Mutating a nanobody against a stage 0 sporulation protein A homolog

The starting design is a 122-residue nanobody (VHH) modelled against a stage 0 sporulation protein A homolog from Eubacteriales, possibly a single domain of that protein. All structures and binding effects here are computed, and only experiments could confirm them.

Target sequence: MDNEKTVLIIDNGSEIIYNLKLVLWNLGCMIYESGKEDESITYIVTKKPEIIFISLDTAKTDDFALLHKIRELHDCLLIVYSNGISREELEHCINASVNEVLLNPEAQLERLRKLVSS

Starting nanobody: QVQLQESGGGLVQAGGSLRLSCAASGTTLSKRYSGWYRQAPGKEREFVATIFVLGSTFYADSVKGRFTISRDNAKNTVYLQMNSLKPEDTAVYYCAVGPELGYSGRNKWDYWGQGTQVTVSS

The predicted pose of the binder on its target:
Amino acid sequence: MDNEKTVLIIDNGSEIIYNLKLVLWNLGCMIYESGKEDESITYIVTKKPEIIFISLDTAKTDDFALLHKIRELHDCLLIVYSNGISREELEHCINASVNEVLLNPEAQLERLRKLVSS
Amino acid sequence: QVQLQESGGGLVQAGGSLRLSCAASGTTLSKRYSGWYRQAPGKEREFVATIFVLGSTFYADSVKGRFTISRDNAKNTVYLQMNSLKPEDTAVYYCAVGPELGYSGRNKWDYWGQGTQVTVSS
């Protein structure tokens, strides 16, 4: 489609969501955000986002069951973001077929710009 | 059909360096996460390094600071630069690739290479 990407951000209140939203807004994305599983599923089904960002803390919900559920429902670019990640957490992300683990997303403007432009 | 072909293994003295290559055919590495695993005799296969689609890299604690994973999208090849090698690094090294971008994968790692031997002598 055109250069405007539809993005869903799933975040139950992390500090870094504001900076991520600002970056994506400046890049011209259509942004939906959710902090709850039911609302997230509704957005996935109704908006069919091209990119899903999910905070690590939210992805860990129910021993990563939420992350797996999101992947099962929707084939898209799935990105977990955080300011840090353990080896065990990284393995869970790989097990859920996460496409990218993005640390400190506010410092990753060029990577985010390339992602949106593609 | 997807094939991963490792190369660059061999015998090296402790403190030395090697660069492993994993050339892919039948798929595009820029759309998949890639990684390296290793297996020493009598031990389980263990994680070494991963590079994600946008280039984020992660390492096992035992190799952090000594090994560097990279990808050359034009050559469809992922590399493992191994510096300051130790006898404990002796193993068969395997490259692996995950599912294609935007698809739920069948497994964590869709394809594996055949492995290349690295032997570090003291």

Residues are numbered sequentially along each chain, with no antibody numbering scheme. The binder's CDR2 lies along the target strand running from E100 to L103. Binder F52 and F58 cover a largely hydrophobic patch around target L90 and V101, while V53, L54 and S56 hydrogen-bond to the stretch from target N99 to V101 and to R111. From CDR1, Y33 rests on target I94, and framework F47 meets target R87. CDR3 spans the target loops around D75 and S97 and reaches the helix bearing E91 and I94. Each variant is built on the running best, initially this design, and compared with it.

The first mutation is L101A in CDR3, where the leucine sits against target L77 and N99. Adding L101A to the binder is predicted to make binding tighter. The alanine only grazes those residues, and binder K108 loses its salt bridge to target E91, so the contacts do not explain the gain. Perhaps a smaller side chain lets the loop settle more easily. L101A is carried forward.

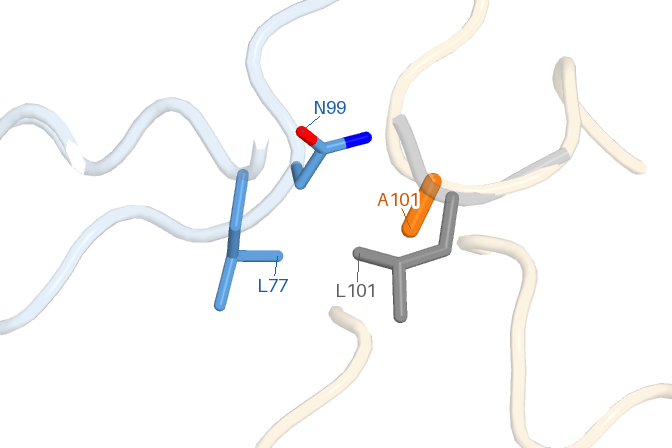
L101A beside target L77 and N99, with the old side chain gray, the new one orange and target residues blue, as in every close-up. Here and below, any dashes link polar atoms that lie close in one sampled model; some don't hold up in repeat predictions, and the text doesn't count them.

V53W changes a CDR2 valine that lies against target N99 and shares a backbone hydrogen bond with it. With V53W, the binder is predicted to bind less avidly. The tryptophan reaches target L77 and L115, and binder G55 and A101 gain contacts with target R111 and N99 respectively. However, position 53 loses its hold on target N99, as does binder F52. The new hydrophobic contact probably fails to repay the disturbed backbone pairing. Valine stays.

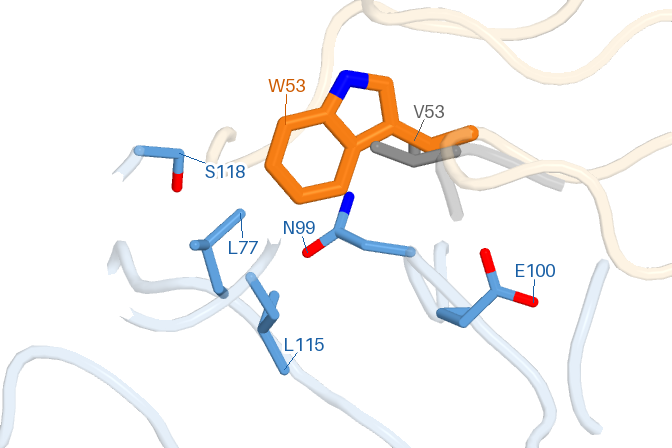
V53W with target L77, N99, E100, L115 and S118.

P99N replaces the binder's CDR3 proline, which only brushes target S97. This variant is predicted to underperform the running best by a wide margin, even though the asparagine hydrogen-bonds to S97. Proline restricts the backbone, so its likely value is in shaping CDR3, a role that an extra hydrogen bond would not replace. Proline stays.

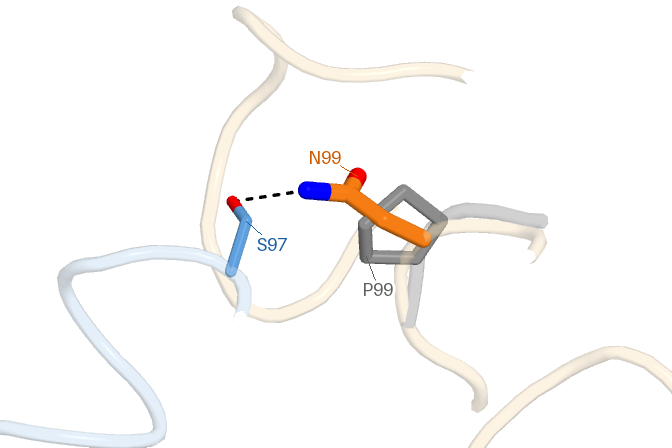
P99N next to target S97.

F52L alters the CDR2 ring that contacts target L90, I94, N99, E100 and V101. The mutation is expected to make binding much weaker, and the model finds no reliable placement for the binder. Leucine keeps the hydrophobic character, which suggests that the size and flat shape of phenylalanine also matter. The variant is dropped.

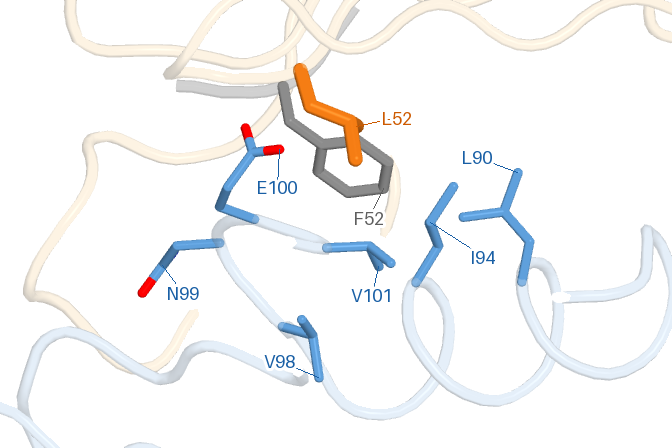
F52L among target L90, I94, V98, N99, E100 and V101.

A101G removes the methyl group of the binder's alanine, which lightly touches target L77 and N99. With A101G, the modelled binder holds the target less tightly. Glycine makes only glancing contact with target R71, D75 and N99. Since alanine also beats leucine, the position seems to suit a small side chain, with glycine perhaps leaving the loop too flexible. Alanine stays.

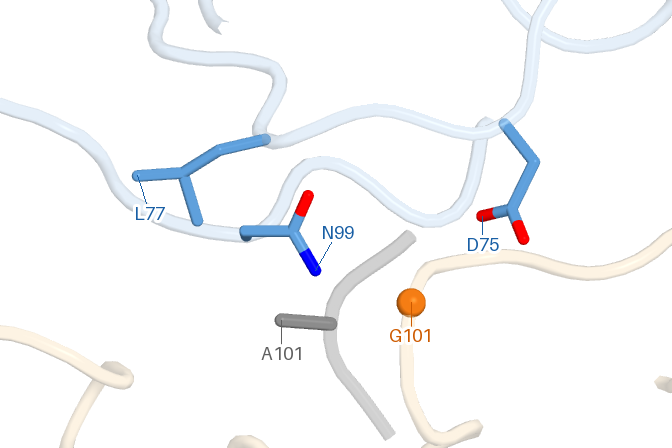
A101G near target D75, L77 and N99.

F58G deletes the CDR2 side chain that covers target I85, L90, V101 and L103. In the prediction it falls far behind the running best, and the complex has no dependable arrangement. Removing the ring presumably leaves this hydrophobic patch uncovered. The mutation is set aside.

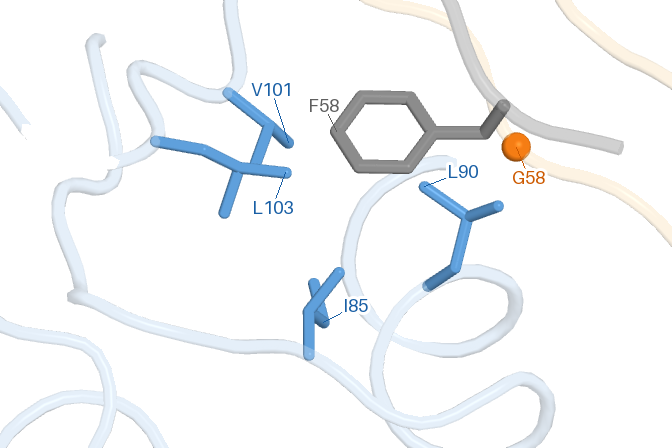
F58G facing target I85, L90, V101 and L103.

F58S puts a small polar residue in place of the same ring, over the same hydrophobic patch. Binding is expected to be much weaker, and the binder's position is again uncertain. Serine probably covers too little, and these target side chains offer its hydroxyl no partner. It is not kept.

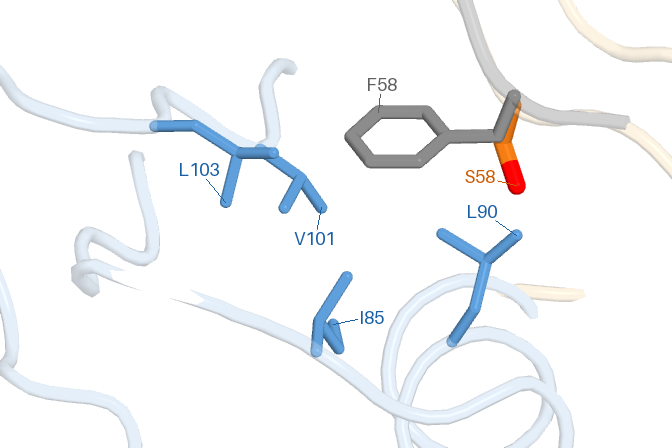
F58S laid onto the earlier design's pose, with target I85, L90, V101 and L103.

F58L offers that patch an aliphatic side chain in place of the ring. With F58L, the binder is predicted to bind far less avidly, and no trustworthy docking emerges. Taken with glycine and serine, this suggests that the patch needs the broad surface of an aromatic ring as well as hydrophobicity. Phenylalanine stays.

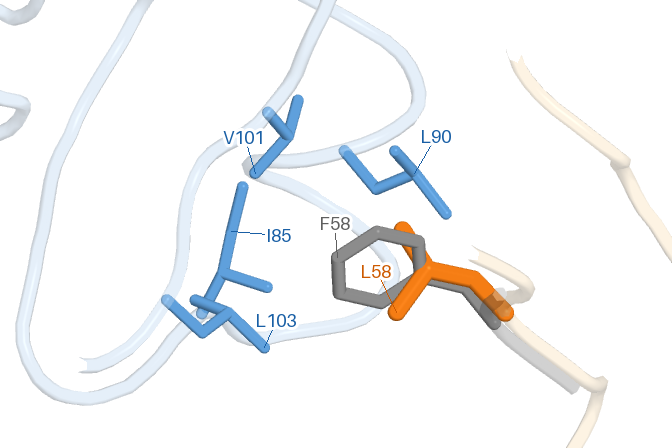
F58L opposite target I85, L90, V101 and L103.

G55Y adds a ring at the CDR2 turn, where glycine just skims target E100 and R111. The variant is predicted to trail the running best by a long way, without a credible bound structure. Glycine can adopt backbone angles that are costly for other residues, so tyrosine may distort the turn or simply crowd the target. Glycine stays.

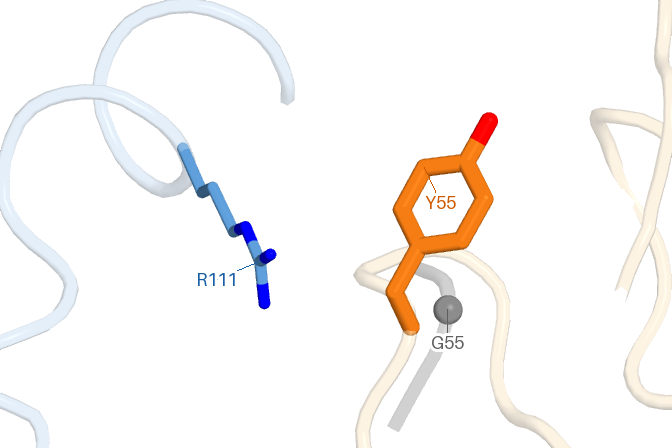
G55Y beside target R111.

G102R changes a CDR3 glycine that, in the running best, sits in slight contact with target D75, C76 and N99. Adding G102R is expected to weaken binding. The arginine only grazes D75 and C76 and forms no salt bridge with the aspartate. A side chain here may hinder the loop's close approach while giving nothing back. The mutation is dropped.

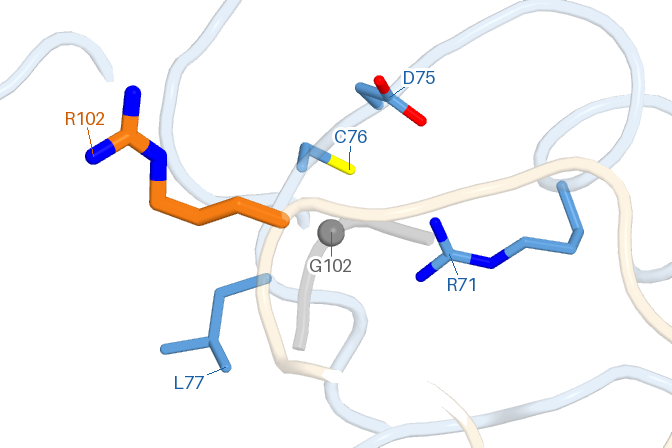
G102R with target R71, D75, C76 and L77.

F52I returns to the binder's ring that lies among target L90, I94 and N99 to V101. With F52I, the binder is expected to bind much less avidly, and its placement cannot be trusted. Like leucine, isoleucine seems unable to reproduce the fit of the flat ring. It is not kept.

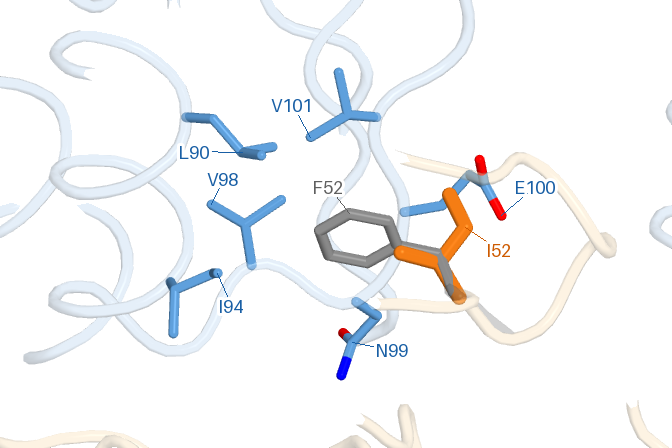
F52I laid onto the earlier design's pose, with target L90, I94, V98, N99, E100 and V101.

G102I puts a branched hydrophobic residue at the binder's glycine near target D75, C76 and N99. It is predicted to fall far short of the running best, with no well-defined binding mode. Both replacements point to limited room or a need for glycine's backbone freedom, and isoleucine's branching close to the backbone may explain why it fares worse than arginine. Glycine stays.

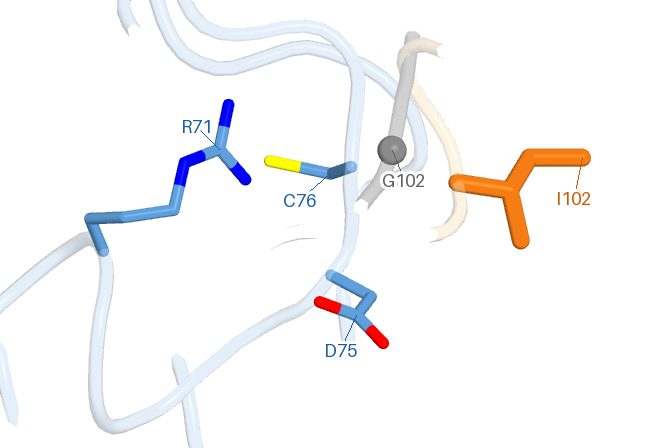
G102I near target R71, D75 and C76.

V53S swaps the valine that pairs with and rests on target N99 for a small polar residue. This makes the computed binding far weaker, and the model cannot seat the binder with any certainty. Valine favors an extended backbone and supplies compact nonpolar contact, a combination that neither serine nor the bulky tryptophan seems to match. Valine stays.

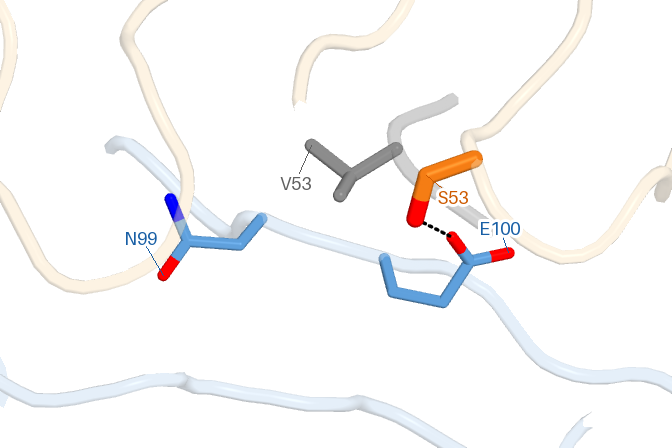
V53S beside target N99 and E100.

F52Y adds a hydroxyl to the binder's ring in its site between target L90, I94 and the N99 to V101 stretch. With F52Y, predicted avidity for the target drops sharply, and the bound arrangement is unresolved. The hydroxyl may be crowded or buried without a partner. Alongside leucine and isoleucine, this suggests a site closely fitted to phenylalanine, which stays.

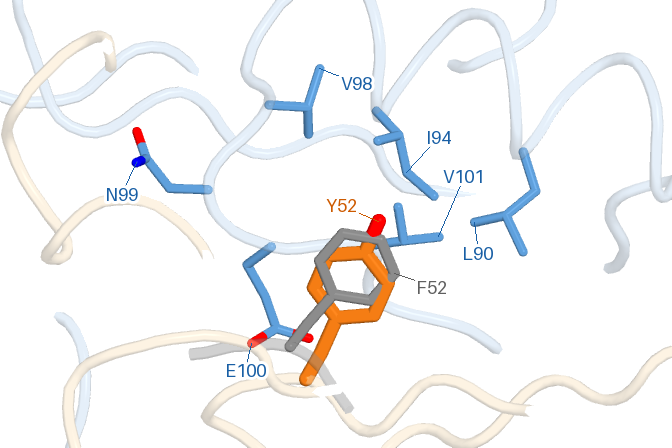
F52Y among target L90, I94, V98, N99, E100 and V101.

Y33R changes the CDR1 tyrosine that leans on target I94 and hydrogen-bonds to its backbone. The variant is predicted to outperform the running best. Arginine still lies against I94 but now bonds to the backbone of target V98. Binder G105 regains a backbone hydrogen bond to target S97 that the starting design had, while binder F52 loses contact with I94. The long, flexible side chain probably keeps the nonpolar contact while bringing hydrogen-bond donors to the loop beyond the helix. Y33R joins L101A in the running best.

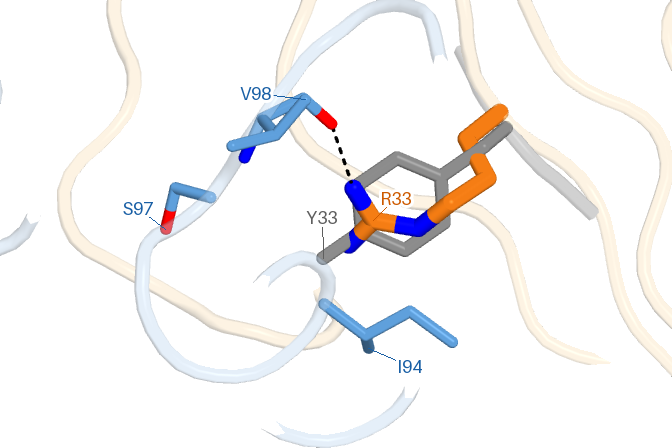
Y33R with target I94, S97 and V98.

S104R replaces a CDR3 serine that by now has only marginal contact with target D75. Adding S104R is expected to make binding tighter. The arginine stretches along target E72, L73, H74 and D75, forming both a salt bridge and a backbone hydrogen bond with D75. The backbone of binder Y103 gains a hydrogen bond to target R71, although binder L54 lets go of target L115. A long, positively charged side chain likely suits this acidic helix end and loop. S104R is carried forward.

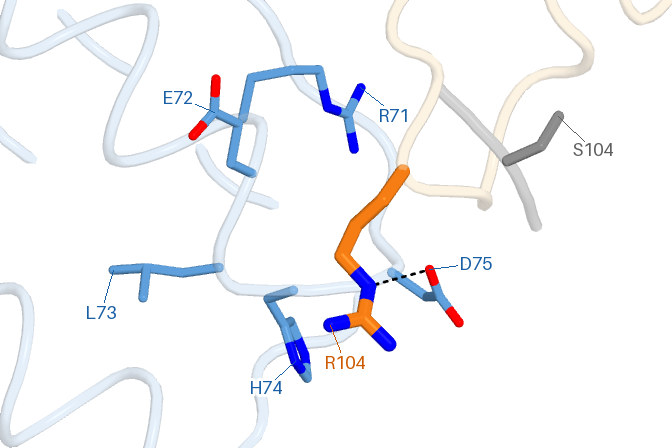
S104R alongside target R71, E72, L73, H74 and D75.

The best design overall carries Y33R, L101A and S104R. It is predicted to bind far better than the starting design, and its modelled interface is a confident one, with the salt bridge between binder K108 and target E91 present again.

Final nanobody: QVQLQESGGGLVQAGGSLRLSCAASGTTLSKRRSGWYRQAPGKEREFVATIFVLGSTFYADSVKGRFTISRDNAKNTVYLQMNSLKPEDTAVYYCAVGPEAGYRGRNKWDYWGQGTQVTVSS

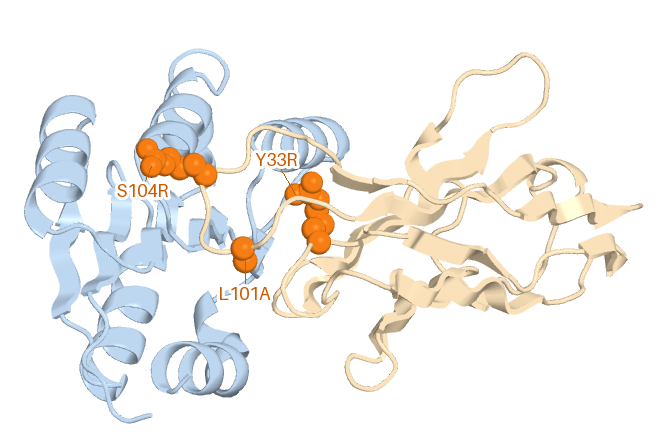
The whole final complex, with the target pale blue, the binder pale orange and the side chains that differ from the start as orange spheres.

For this target, the predictions favor phenylalanine at binder positions 52 and 58, covering the hydrophobic surface formed by target I85, L90, V101 and L103. They favor a compact valine at 53 to pair with target N99, within a CDR2 that hydrogen-bonds to target E100 and R111. Around that core, arginine is preferred at binder 33, to lie on target I94 and reach the V98 backbone, and at binder 104, to pair with target D75. The binder's loops fare best with G55, P99, G102 and a small alanine at 101, probably for reasons of shape. The changes to avoid are smaller or aliphatic substitutes for either phenylalanine, a hydroxyl on the ring at 52, a very bulky or small polar residue at 53, large side chains in place of G55 or G102, and more backbone freedom at 99 or 101, even when the change offers a new contact.